# Mutations in a minibinder for a Crp/Fnr family regulator

The target is a Crp/Fnr family transcriptional regulator from a Chloroflexota bacterium.

Target sequence: MVSQELLRRHTFFASFDEPQRKLLAQITDEIHCAAGRTFFEEGESADALYLLLSGSVDLYFNVLTEQHGEFLIGEVNPGEPFAISALIPPYILQHTARAGKPCHVLKLDARALRALSDKDATLGYILMRHITQAAMERLHFTRIQLAAAQVRTPEPEMAFA

Starting binder sequence: SDDDDDDDDDLTEEERERNRQIWLKRKQEIVKVVEKVLEENGGDYLDPRVRRLIVNIISLYFL

Predicted starting complex, target first:
Amino acid sequence: MVSQELLRRHTFFASFDEPQRKLLAQITDEIHCAAGRTFFEEGESADALYLLLSGSVDLYFNVLTEQHGEFLIGEVNPGEPFAISALIPPYILQHTARAGKPCHVLKLDARALRALSDKDATLGYILMRHITQAAMERLHFTRIQLAAAQVRTPEPEMAFA
Amino acid sequence: SDDDDDDDDDLTEEERERNRQIWLKRKQEIVKVVEKVLEENGGDYLDPRVRRLIVNIISLYFL
């Protein structure tokens, strides 16, 4: 449980009204941790949504055997949620998250979030809007990276006229 | 025991298992694509160019 004032300072929570923030505060825990802390691993059930307040979190995906290690596929910056699979079927974590620096993180219980959304459709809408924005931002950066990787390979020009 | 009361749980054990199988199938699809890319590039997992190709592929499944 955290203070409502802490939540009110972050854009993620500013979109909710005061009664909604009060309920969200009741299901939220604070975590302060050192670099190297593993928050969760890919393939686990997504039991919590996380919000990074300060520090950095590295995201990994393991597509090969253990001896080939993890691929660093992204980075979570302050103000961004992570583990958004907590609210998106099939509710399975898509990557491993590890602190790249000392972190201050909010952890919101996923079961409680879904229950609150079922009881208050406006809360559920605002929450899913934030989650959708986070997903679209990650898709946007992926598309930029893909486009940048293709810059050295000329595409056929539309020279036909 | 008492912590397993379903009053607060929106997923059954059968639904959780189905969700794990969906995730596993998706992961296996990604792994097959990565393995093919690795083969086509000489199997050099440590080559930075190959690693970037692999990261780009993985990132397409990352939402």

All structures and binding effects described here are predicted by computation, and none has been measured.

## L11F and F62T

The variant carrying L11F and F62T comes out far ahead of the starting binder in the prediction and becomes the parent sequence. Near the binder's C-terminus, F62 only grazes the target, whereas the smaller T62 sits against target F61 and hydrogen-bonds to target H95. In the N-terminal loop, F11 keeps leucine's contact with target Y91 and also reaches target R114. Either mutation could account for the gain.

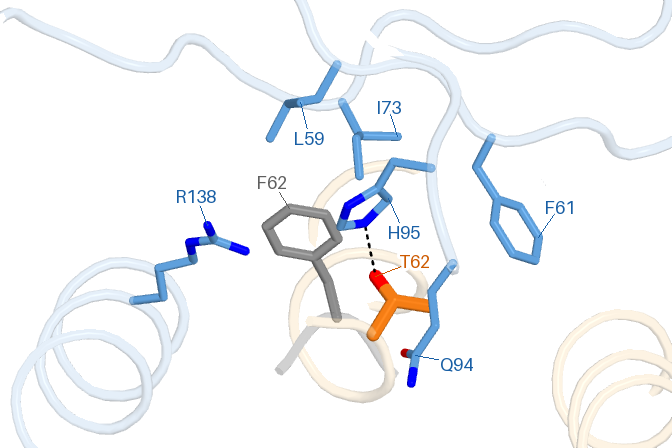
F62T near target F61, Q94 and H95, with the old side chain in gray, the new in orange and target residues in blue. Only one of the repeated predictions is pictured each time, with dashes for its possible hydrogen bonds; a bond that most other predictions lack is treated as absent in the text.

## N56L and L63V

Adding N56L and L63V gives a variant that is superior by the score, and both are carried forward. On binder helix 2, L56 meets target Q145 and L146 as asparagine does, perhaps offering L146 a better nonpolar partner. The binder's terminal V63 gives up target A135 but retains contact with target I84 and its backbone hydrogen bonds.

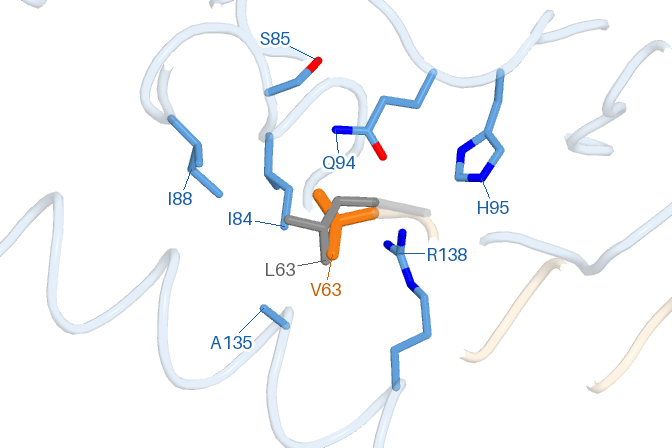
L63V near target I84, Q94, A135 and R138.

## N19W, W23F, R51V and V63F

With N19W, W23F, R51V and V63F, the variant is far inferior by the score. It cannot be placed reliably on the target, so its contacts are unknown. All four mutations replace interface residues: in the parent sequence, N19 hydrogen-bonds to the backbone of target P90, W23 lies against target F61, I92 and Q94, R51 meets target F71, and V63 meets target I84.

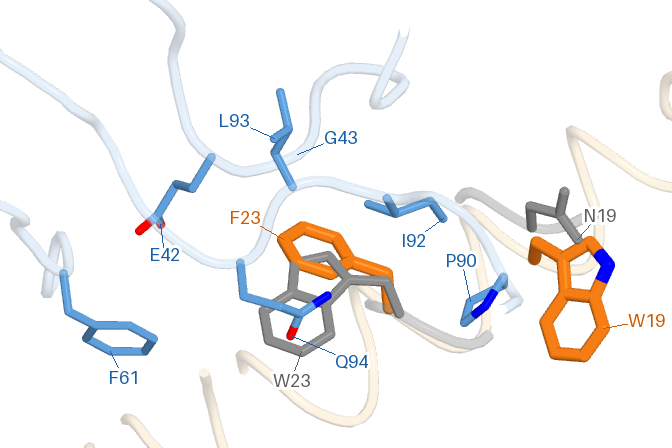
W23F and N19W near target F61, P90 and I92.

## F11M, N19Q, L53F and Y61L

Together, F11M, N19Q, L53F and Y61L come out behind in the prediction. Binder M11 loses the ring's contacts with target Y91 and R114, and Q19, one methylene longer than asparagine, loses the hydrogen bond to target P90. These losses plausibly outweigh the closer contact of binder F53 with target L146. Binder position 61 stays marginal.

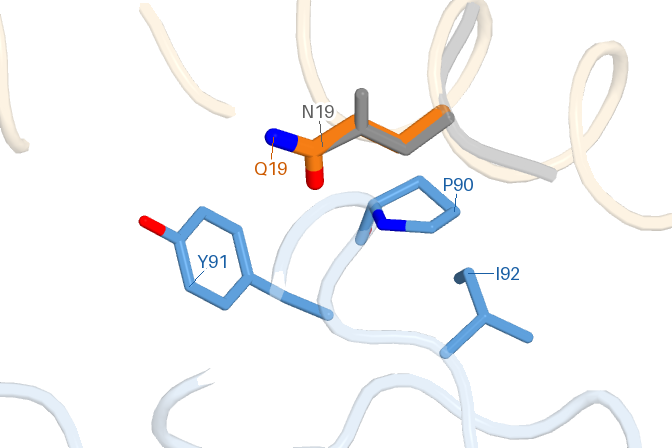
N19Q beside target P90, Y91 and I92.

## D6L and W23Y

The D6L and W23Y variant is inferior by the score. On binder helix 1, Y23 gains a hydrogen bond to target E42 and keeps target I92, but loses target F61 and Q94. This suggests that tryptophan's broad ring is worth more than the added polar bond. Binder position 6 has no stable contact in either form.

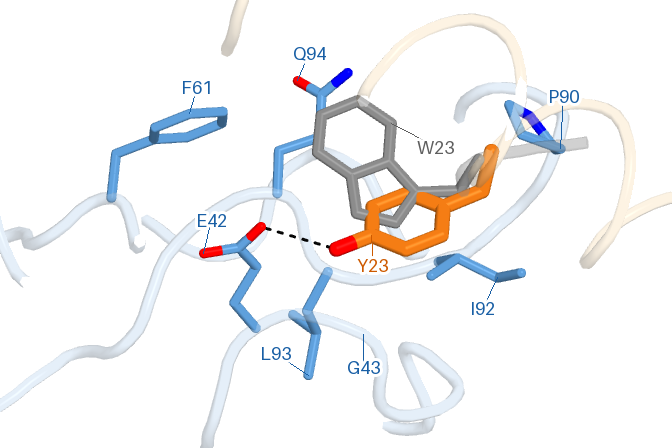
W23Y near target E42, F61, I92 and Q94.

## E35R and S59E

E35R with S59E comes out behind the parent sequence in the prediction. On binder helix 2, E59 trades serine's hydrogen bond to the backbone of target I73 for one to target T142, and a carboxylate against the nonpolar I73 may be costly. Binder R35 only skims the target, while binder D9 loses its salt bridge to target R111.

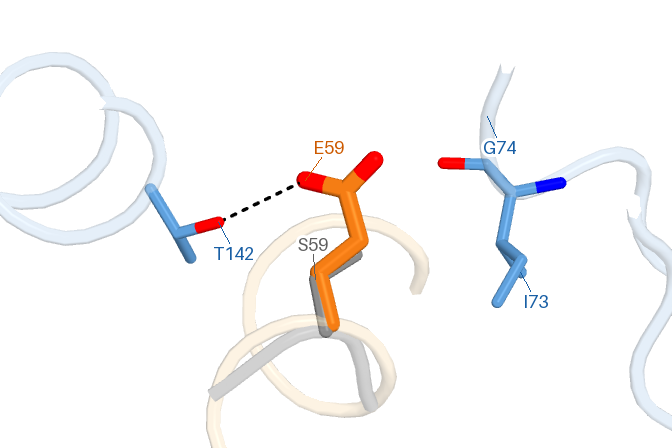
S59E beside target I73, G74 and T142.

## R20Q and V34I

R20Q and V34I leave the score essentially unchanged, so the parent sequence stands. On binder helix 1, Q20 rests on target I92 as arginine does, and I34 only brushes target F61 and V63. The binder's acidic loop reshuffles its salt bridges with target R111 and R114, to no evident net effect.

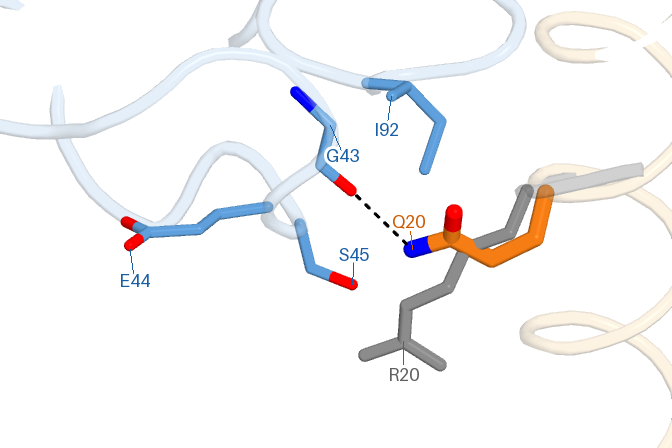
R20Q near target G43, S45 and I92.

## D9A, V34I, Y45I and S59R

The variant combining D9A, V34I, Y45I and S59R is superior by the score and becomes the parent sequence. Binder R59 lies along target I73 and hydrogen-bonds to target T142 and Q145, a setting suited to a long side chain with a polar tip. Binder I34 now reaches target V63, and I45, in the loop between the helices, settles on target F71. These gains apparently offset the salt bridge to target R111 that D9A removes, though none is isolated.

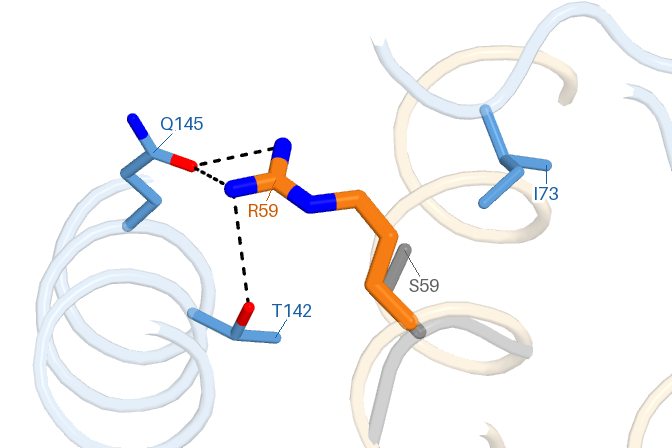
S59R beside target I73, T142 and Q145.

## R20Q and V31L

With R20Q and V31L, the variant comes out about level in the prediction and is not kept. Binder Q20 exchanges contacts with target S45 and I92 for a hydrogen bond to the backbone of target G43, while binder L31 preserves the contact with target V63. Both helix 1 positions seem to tolerate these mutations.

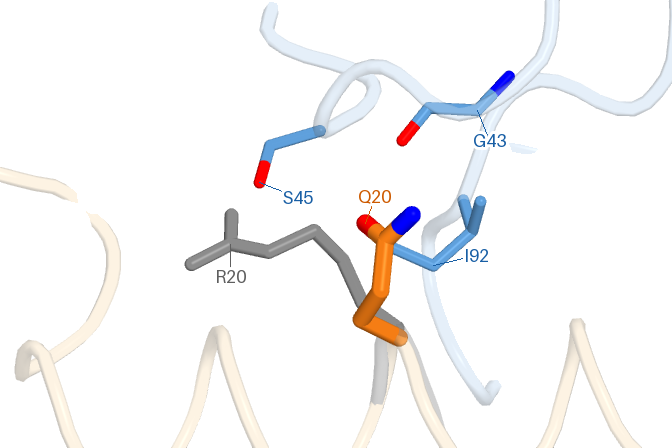
R20Q beside target G43, S45 and I92.

## A9P, R16L, L60F and T62G

A9P, R16L, L60F and T62G put the variant far behind in the prediction. Binder L16 cannot reproduce arginine's hydrogen bond to target S45 or its salt bridge to target D47. Without a side chain, G62 loses target F61, Q94 and H95, and the bulkier F60 retains only a faint contact with target T142. Binder position 9 remains peripheral, so the other three mutations are the likelier causes.

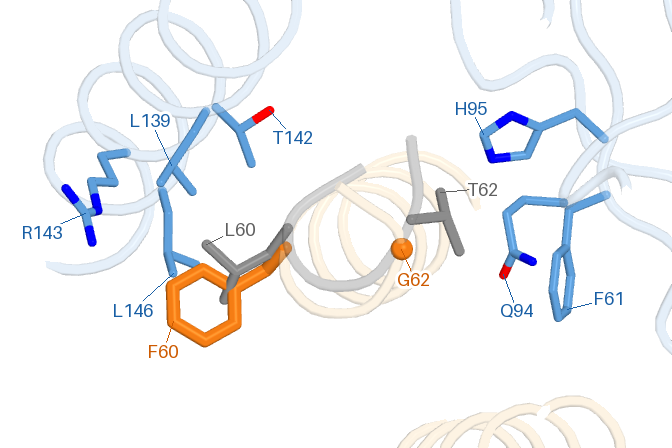
L60F and T62G near target F61, H95, T142 and L146.

## I45H and R59S

By the score, the I45H and R59S variant is inferior. The more polar H45 leaves target F71, and the short S59 loses target I73 and the hydrogen bonds to target T142 and Q145. Binder R51 also loses its bonds to the target backbone. The result supports a role for binder I45, R59 or both.

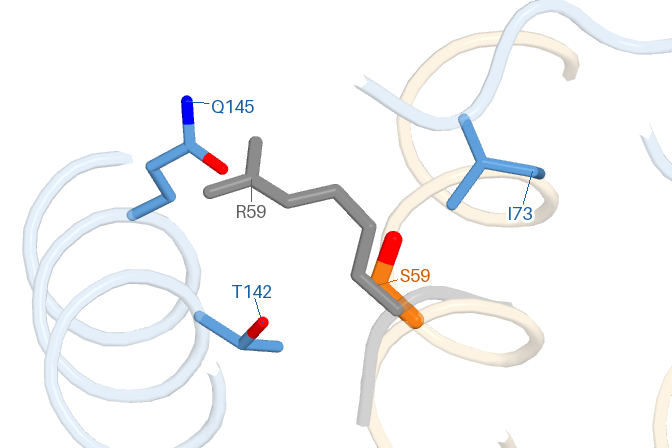
R59S beside target I73, T142 and Q145.

## A9V, D10E, V55R and T62N

Combining A9V, D10E, V55R and T62N yields a variant far inferior by the score. Although polar, binder N62 fails to keep threonine's hydrogen bond to target H95 or its contact with target F61. Binder R55 leaves target F71 and brings a charge against the nonpolar target L72 and I73, probably unfavorably. Binder E10 loses the salt bridge to target R114, while position 9 stays marginal.

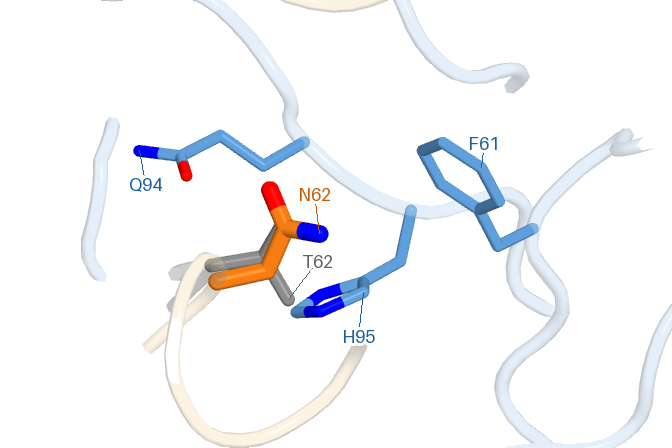
T62N beside target F61, Q94 and H95.

## A9D and L56S

The pair A9D and L56S comes out behind in the prediction. Binder S56 loses target Q145 and offers target L146 less nonpolar surface, consistent with a preference for leucine here. The restored D9 hydrogen-bonds to target R111 through its backbone without recovering the salt bridge. Binder N19 also loses its bond to target P90, so the cause is uncertain.

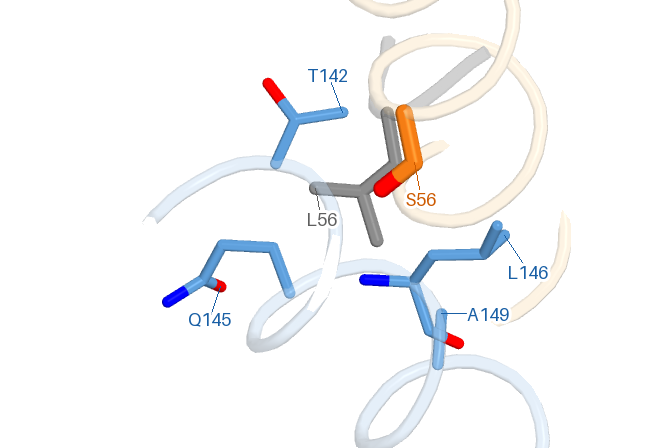
L56S near target Q145, L146 and A149.

## N41D and I54M

N41D and I54M make the variant far inferior by the score, with no trustworthy model of the complex. In the parent sequence, I54 on helix 2 rests on target F71, while N41 has no lasting target contact. A flexible methionine might fit poorly, or aspartate might disturb helix 1, but the contacts do not explain so large a drop.

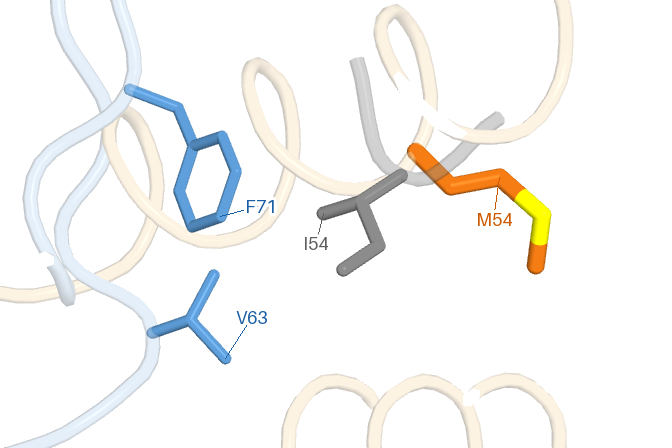
I54M near target V63 and F71, with the variant overlaid on the parent's pose.

## D8G, R26F, K27A and L60Y

The variant bearing D8G, R26F, K27A and L60Y comes out far behind in the prediction, and its placement is uncertain. Alanine cannot supply binder K27's salt bridge to target E42 or its hydrogen bond to the backbone of target N62, making K27A a plausible cause. Tyrosine may also fit poorly where binder L60 meets target T142. Binder D8 and R26 have little target contact to lose.

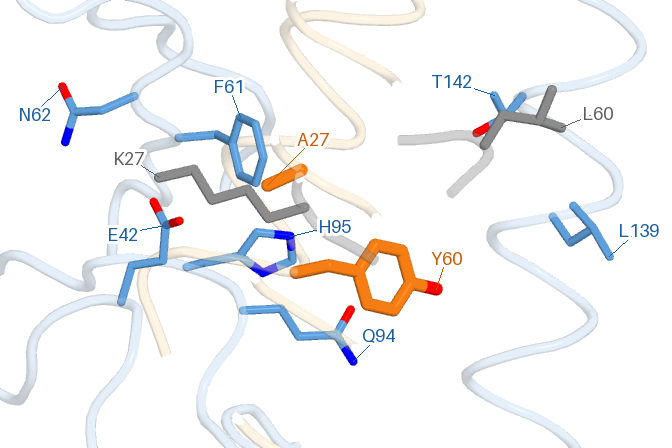
K27A and L60Y near target E42, N62 and T142, with the variant overlaid on the parent's pose.

## F11P, V31A, I34L and I45E

With F11P, V31A, I34L and I45E, the variant is far inferior by the score and is not kept. No dependable binding geometry emerges. The mutations remove the ring that lies on target Y91, alter both side chains facing target V63, and put a charge where isoleucine meets target F71. Lost hydrophobic packing is a reasonable inference, though no single mutation can be blamed.

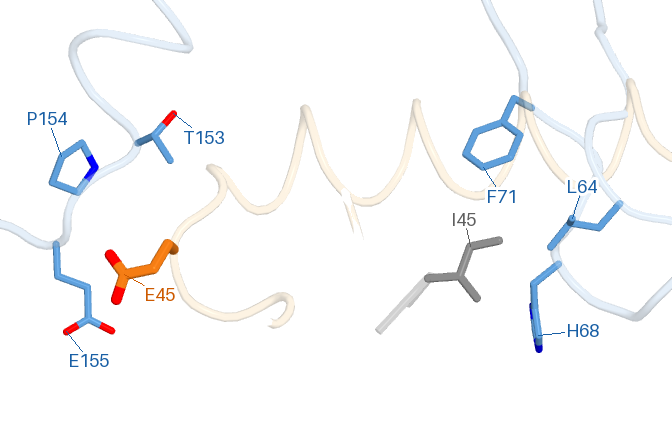
I45E near target H68 and F71, with the variant overlaid on the parent's pose.

## The resulting design

The best design carries D9A, L11F, V34I, Y45I, N56L, S59R, F62T and L63V. It comes out far ahead of the starting binder in the prediction, with a confidently modelled interface.

Final binder sequence: SDDDDDDDADFTEEERERNRQIWLKRKQEIVKVIEKVLEENGGDILDPRVRRLIVLIIRLYTV

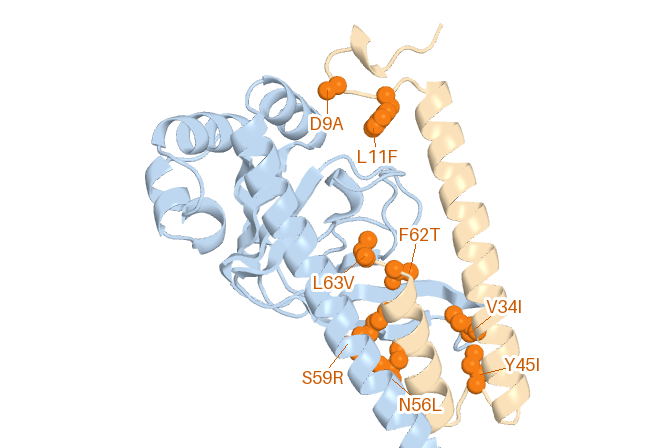
The final complex, with the target in pale blue, the binder in pale orange and mutated side chains as orange spheres.

The predictions favor a binder that covers the target's nonpolar strand residues F61, V63, F71 and I73 with aliphatic side chains, here I30, V31, I34, I45, I54, V55 and I58. They also favor binder F11 on target Y91, W23 across target F61 and I92, and L56 on target L146.

Around this core, the favored polar residues have a particular reach: binder N19 for the backbone of target P90, K27 for target E42, R59 for target T142 and Q145, and T62 for target H95. Binder positions 20 and 31 appear more forgiving.

The predictions argue against charges facing the hydrophobic strands, smaller rings at binder position 23, and replacements that break the hydrogen bonds of binder N19 or T62, however conservative they look. Because every variant combines mutations, these preferences for individual positions remain inferences.